# Tuning a nanobody against a YD repeat protein

The target is a YD repeat-containing protein from Prevotellaceae.

Target sequence: MSTIITTATIMAMYLNAAGSANSQYAYNADIENGQVNTMYVMNKSGNSLSGKLKYSYTYDAAGRLTAKTASRYNSLTGKYVPAFRLDFSYTADGYAVERCTWNSRNKSFNRPDSRTEYRHEMSNVMAVTNYEWSDAEGKMLTVDNMLVMTQTNEYLLAGQL

Starting nanobody, numbered sequentially along the chain: DVQLVESGGGVVQPGGSLRLSCVASGYAVSLLIVGWYRQAPGKEREKVAHIFFDGSTSYADSAKGRFTISRDESKNTVYLQMNSLRPEDTAAYYCRAFNPDEHRIYWGQGTLVTVSS

Predicted complex (target, then binder):
Amino acid sequence: MSTIITTATIMAMYLNAAGSANSQYAYNADIENGQVNTMYVMNKSGNSLSGKLKYSYTYDAAGRLTAKTASRYNSLTGKYVPAFRLDFSYTADGYAVERCTWNSRNKSFNRPDSRTEYRHEMSNVMAVTNYEWSDAEGKMLTVDNMLVMTQTNEYLLAGQL
Amino acid sequence: DVQLVESGGGVVQPGGSLRLSCVASGYAVSLLIVGWYRQAPGKEREKVAHIFFDGSTSYADSAKGRFTISRDESKNTVYLQMNSLRPEDTAAYYCRAFNPDEHRIYWGQGTLVTVSS
């Protein structure tokens, strides 16, 4: 079984979030040619909405999510500033996500500082392994392992985004 | 950007019960993988329980049958109900959240549970 992340996966996540009673956040998707290009996350404050986060998505030719870039709203400038990027790679039994933080001085993303691997163990069980970069060791080191048990893989995939 | 605040710790006699609370802010708790960890003096931190965004749960062997993790989305809060407490449950209890959207781990400040006769 292979796991891929598509626009359908992303939209399912937001439908779940939008369905939550008394949610503190609002979500607005910019969809272009059947694909989610951007997702805005906004704070609810009284009767108004204010900017919080913008997620920008890229896909390969097969429609698989390859990158997700997060930008934070700066209320003083009215602009979104990059914060981090998640890079997705796919394997026969799962996928991996690497996190790169934004370097505002260099105007570029740093090398990955963490990696998370998701591997199917059974139809309702996914193994999740977290790694963090160690400057002392000069490599990624395992910092956590867990098994995620769900009734369906769609819930796991949606929550992973 | 997620903040976690634990409460509900205290001193209790063996066989007693406590309910711990972990209030999250900055992100919807239904989009997090939330867990309780504990660390007794001189011991390594150990997993106690997790609740996942879909409501499914996982427990350490030492907690099964006695502890229940649950979530109240309207209060953005995760609970750990601890029953039939034993002296070996004495520890600092920490709330931990994994945010898959950010790929970040957040920890609370901890709340102390003491079980003594």

All structures and binding effects here are computed estimates, and none has been tested by experiment.

## CDR3 and the target's strands

The first design makes the swap D101H in the binder's CDR3, where D101 forms a salt bridge with the target's K68. The change is predicted to be deleterious, so the starting sequence remains the template, the best design so far on which each new one is built. The model cannot place this variant reliably. Histidine is mostly uncharged at neutral pH, and this pose may depend on the lost charge pair.

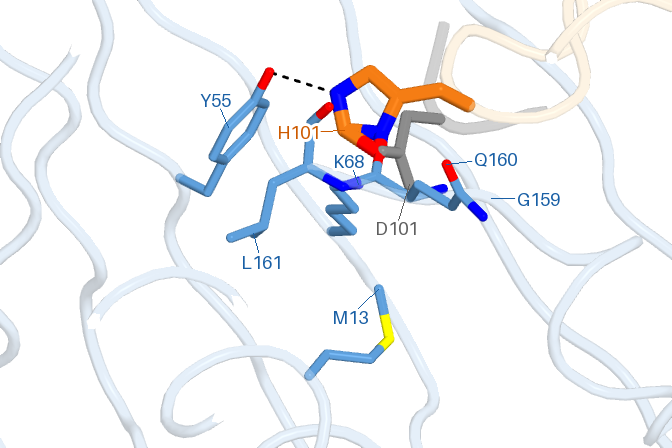
D101H near the target's Y55, K68 and Q160, with the old side chain in gray, the new one in orange and target residues in blue. In every panel, a dashed line is a polar contact in that particular model; the description keeps to bonds found in a majority of the models.

D101Y replaces the same partner of the target's K68 with a larger aromatic ring. This design is also less likely to bind, by the model, and is set aside. Again no dependable pose emerges. Both replacements remove the negative charge and add bulk, and either could be the problem in this setting.

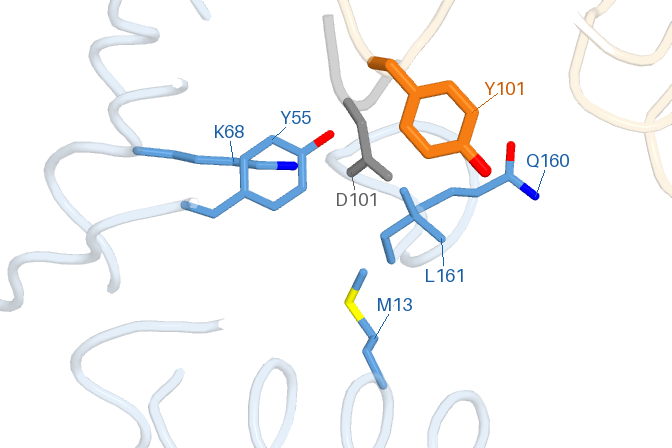
D101Y with the target's M13, Y55, K68 and L161.

Two positions along comes H103N. The binder's H103 lies against the target's L86, V97, R99, T116 and Y118, and hydrogen bonds to Y118. The swap is computed to be strongly favorable and becomes the template.

N103 still touches the target's L86, but now hydrogen bonds to S114 and T116, with its backbone also bonding to S114. Elsewhere, the binder's D1 and K47 form salt bridges with the target's R72 and D144, and its I105 settles against the target's N130. A compact amide probably suits these small hydroxyl-bearing residues better than a ring does, letting the whole nanobody seat more closely.

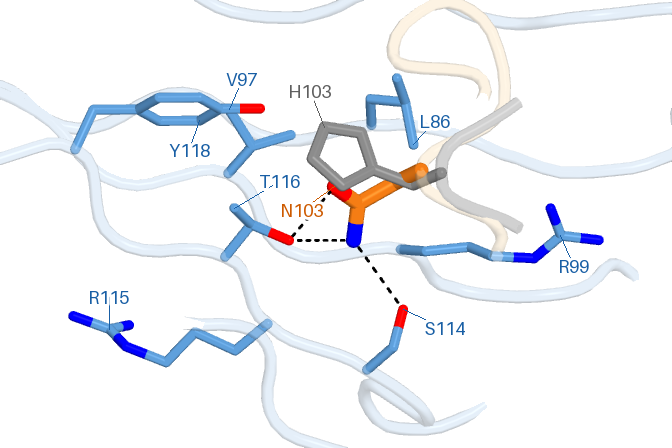
H103N among the target's L86, V97, S114, T116 and Y118.

## CDR2 and the target's C-terminal loop

In D54N, a CDR2 aspartate that touches and hydrogen bonds to the target's T152 becomes an amide. The effect is predicted to be neutral, and the template stays. N54 bonds to the target's E154 instead, so one polar contact seems simply to replace another.

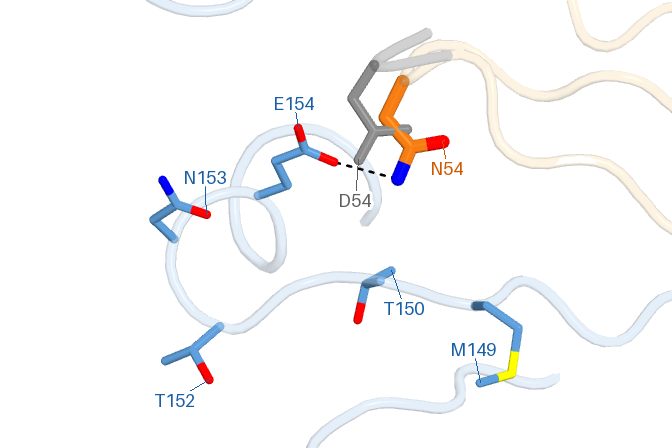
D54N beside the target's M149, T152 and E154.

## Around the target's R99

The binder's R104 rests against the target's R99, with its positive charge close to both R99 and R72. R104E reverses that charge. The design is much less likely to bind, by the model, and is dropped.

No trustworthy pose is found, so contacts cannot explain the result. Arginines can stack on each other despite their like charges, and the shorter glutamate may lose that packing. It also adds an acid near the binder's own E102.

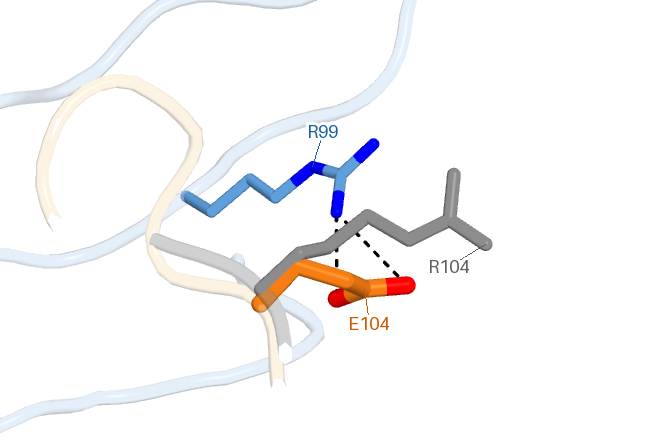
R104E next to the target's R99.

## Across the three CDRs

The next design combines L31G, D54N and D101H. In the template, L31 in CDR1 packs against the target's M13, Y14, A17 and Y27, while D54 bonds to the target's T152. D101 pairs with the target's K68, hydrogen bonds to Y14 and touches Y55. Together the swaps are predicted to be beneficial, and all three enter the template.

The nanobody shifts its pose. Its G26 and Y27 give up backbone hydrogen bonds to the target's Y25, and G26 loses another to K52. G31 only grazes the target's A158 and G159, and N54 bonds to the backbone of the target's M149. H101 lies against the target's L156 and uses its own backbone to bond to K68.

Removing the leucine may free the binder to lean toward the target's C-terminal loop, but L31G is never tried alone, so no single swap gets the credit. D101H, computed to be unfavorable on the starting sequence, is tolerated in this new context.

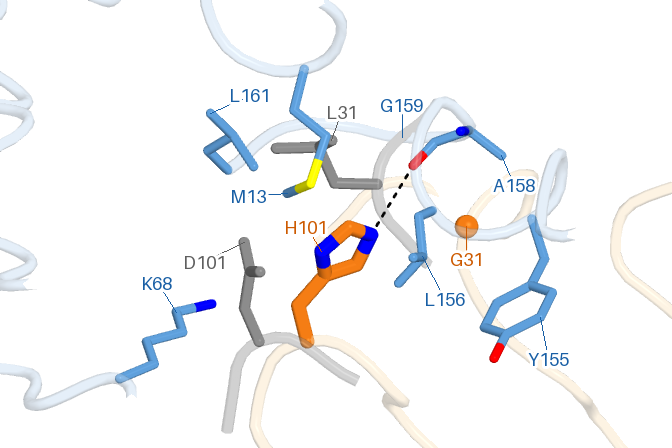
D101H and L31G with the target's M13, K68, L156, A158 and G159.

Another combination brings F53Y, R96D and I105L. The binder's F53 touches the target's Y155, and its I105 touches N130. Its R96 hydrogen bonds to the target's N130 and lies against D144 in a salt bridge. This set is computed to be strongly unfavorable and is not kept.

The model finds no reliable complex. R96D is the natural suspect, since it would put a negative charge opposite the target's D144, though the other two swaps may contribute.

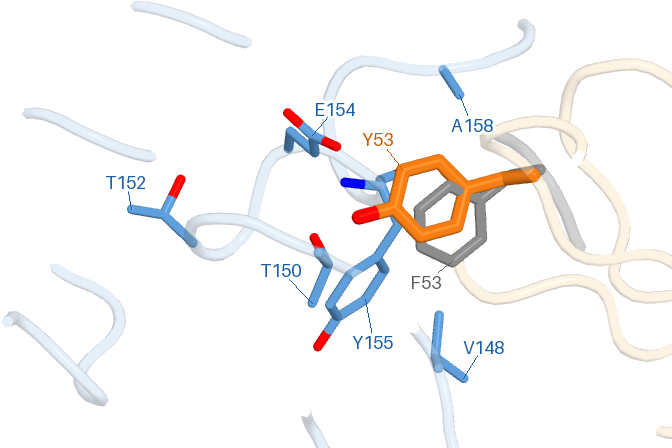
F53Y, laid onto the earlier design's pose, near the target's V148, E154 and Y155.

## The rim of the interface

Y27D changes a CDR1 tyrosine that only brushes the target's Q160 and L161. The swap is predicted to be deleterious, leaving the template as it is.

D27 holds no lasting contact with the target. The binder's H101 loses its backbone bond to the target's K68 and picks up Q160, while the binder's S56 gains a bond to the backbone of the target's M149. These exchanges do not clearly explain the outcome, and the tyrosine may help shape CDR1.

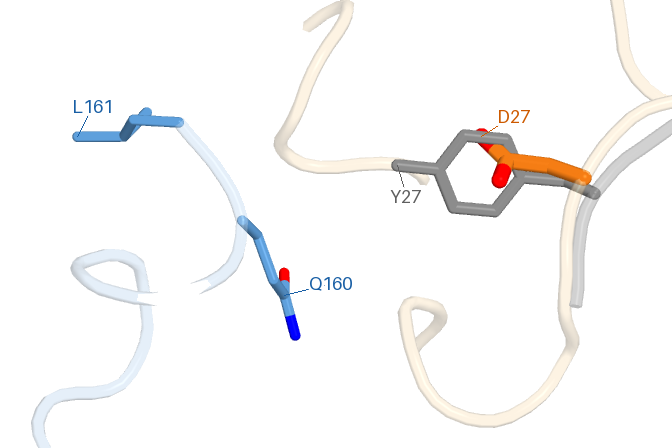
Y27D near the target's Q160 and L161.

S58D adds a charge at a CDR2 position with no stable target contact. It is computed to be neutral and is not carried forward. D58 finds no partner either. The binder's G26 gains a backbone bond to the target's Q160 while its K47 loses the salt bridge to D144, changes that may offset each other.

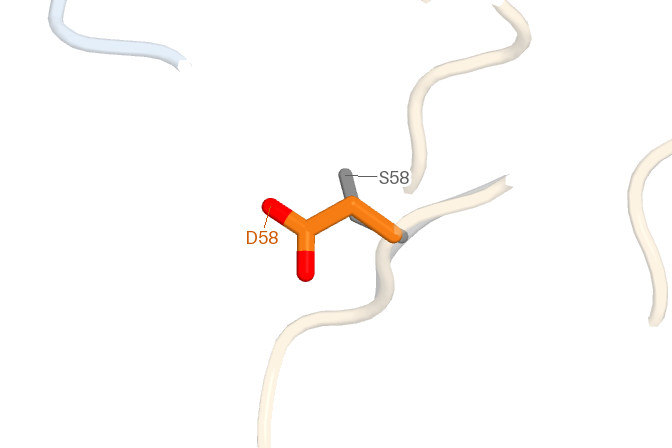
S58D, with no target residue close enough to be drawn.

Y27H offers a smaller, more polar ring in place of the binder's tyrosine at the fringe of the target's Q160 and L161. By the model, this design is less likely to bind, so tyrosine stays. H27 makes no persistent contact, and the binder's N54 loses its bond to the backbone of the target's M149. Together with Y27D, this suggests that the larger ring matters more than its light contact implies.

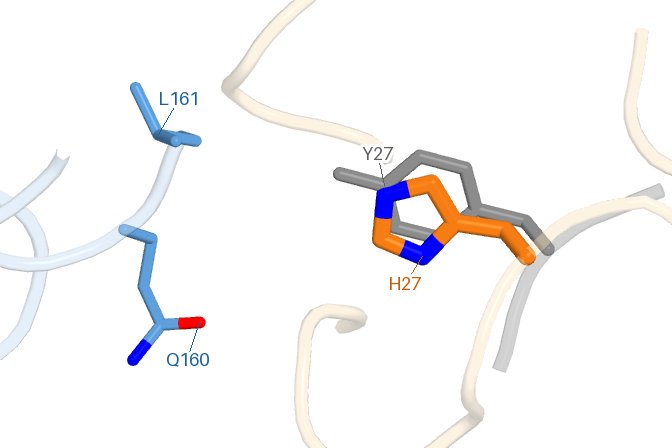
Y27H beside the target's Q160 and L161.

## Around the target's T116 and N130

In CDR3, F98 packs against the target's T116 and N130, and F98Y gives it a hydroxyl. The swap is computed to be unfavorable and is left out.

Y98 keeps that packing and adds hydrogen bonds to the target's T116 and Y118, so the contacts alone do not account for the result. Burying a hydroxyl means stripping away its water, and the new bonds may not repay that cost.

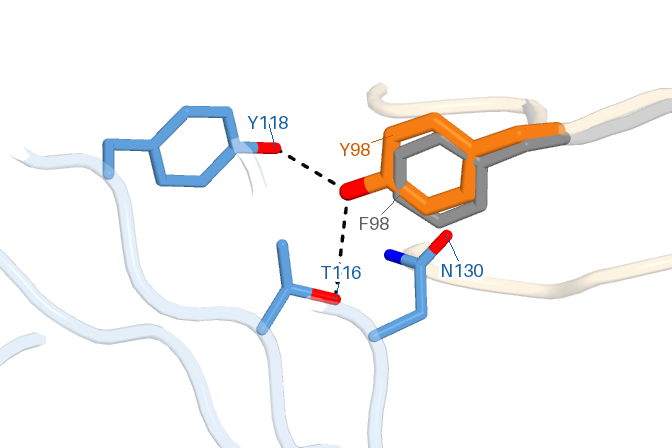
F98Y with the target's T116, Y118 and N130.

F98S instead removes the ring that covers the target's T116 and N130. This is predicted to be strongly deleterious, and F98 remains. The model can no longer settle on a pose. Serine probably leaves a gap, and the two swaps together point to a need for a large, nonpolar side chain.

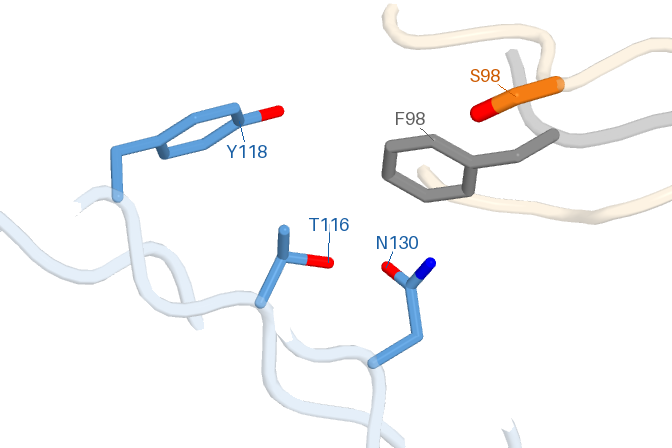
F98S at the target's T116, Y118 and N130.

I105T puts a smaller, polar branched residue where the binder's isoleucine touches the target's N130. The design is about as likely to bind as the template, by the model, and is not adopted. T105 hydrogen bonds to the target's E132, and the binder's F53 gains contact with E154. Trading packing for a polar bond appears to come out even here.

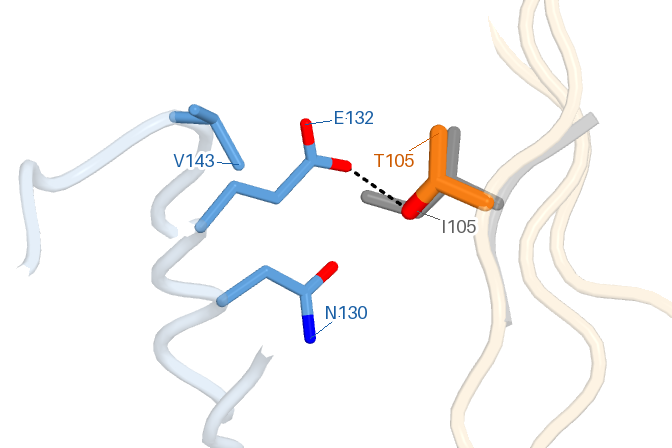
I105T near the target's N130, E132 and V143.

## Along the target's M146 to A158

F53P places proline in CDR2, where phenylalanine has been lying against the target's Y155. The swap is computed to be favorable and joins the template.

P53 packs against the target's L156 instead. The binder's S56 gains a hydrogen bond to the backbone of the target's M149, and its H101 gains one to the backbone of Q160. Proline is compact and restricts the backbone, so it may hold CDR2 in a useful shape while letting the target's loop approach.

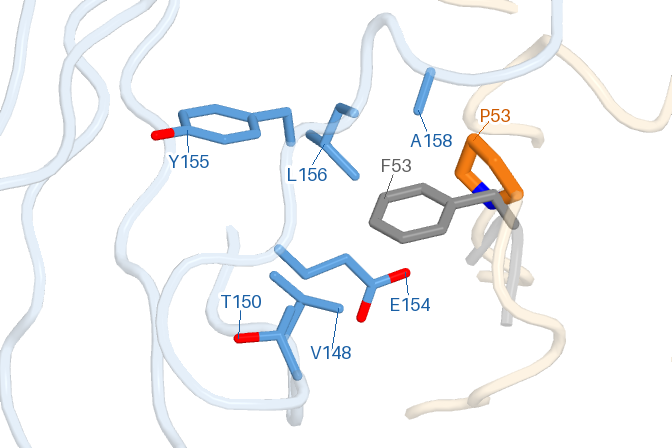
F53P with the target's V148, Y155 and L156.

S30E lengthens and charges a CDR1 residue that has no regular contact with the target. It is predicted to be neutral, so serine stays. E30 just reaches the target's A158, and the binder's F98 registers added contact with N130. The glutamate finds no positive partner and probably remains mostly in water.

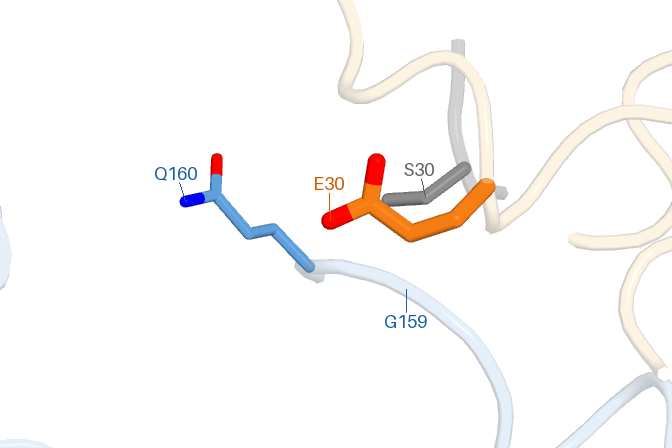
S30E near the target's G159 and Q160.

I33F enlarges a CDR1 side chain that packs against the target's M146. This design is more likely to bind, by the model, and becomes the template.

F33 keeps the contact with the target's M146 and extends to V128 and L156. The binder's F98 gains contact with the target's N130, and its H101 with L161. The broad ring likely fills a hydrophobic patch that isoleucine only partly covers, linking the target's strands with its C-terminal loop.

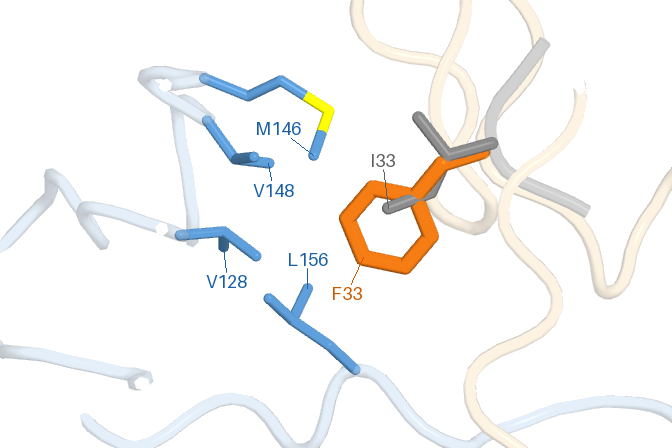
I33F among the target's V128, M146, V148 and L156.

## The complex as a whole

The best design carries L31G, I33F, F53P, D54N, D101H and H103N. It is much more likely to bind than the starting nanobody, by the model, and its interface is predicted with confidence.

Final sequence: DVQLVESGGGVVQPGGSLRLSCVASGYAVSGLFVGWYRQAPGKEREKVAHIFPNGSTSYADSAKGRFTISRDESKNTVYLQMNSLRPEDTAAYYCRAFNPHENRIYWGQGTLVTVSS

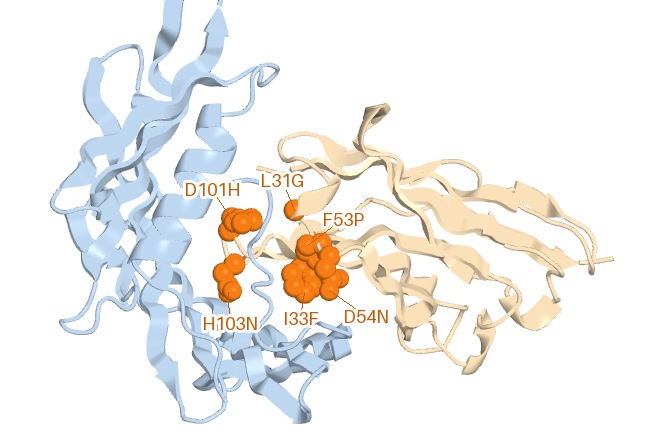
The final complex, with the target in pale blue, the binder in pale orange and the side chains that differ from the start as orange spheres.

## What this target wants

The predictions favor nonpolar cover across the target's strands. The binder's F33 spans the target's V128, M146 and L156, its F52 lies on M146 through V148, and its F98 covers T116 and N130. Beside these, the favored residue at binder position 103 is a small amide that bonds to the target's S114 and T116. The target's D144 is met by the binder's positive R96 and K47, with a hydrogen bond from its Y37.

Toward the target's C-terminus, the model prefers proline at binder position 53, with N54 and S56 bonding to the backbone of the target's M149. The binder's H101 lies along the target's L157, Q160 and L161, though its support comes only as part of a set with G31 and N54.

The predictions argue against shrinking the binder's F98 or giving it a hydroxyl, replacing its Y27 with smaller polar residues, or making position 104 acidic, and probably position 96 too. Acids at binder positions 30 and 58 and threonine at 105 are tolerated but bring no predicted gain.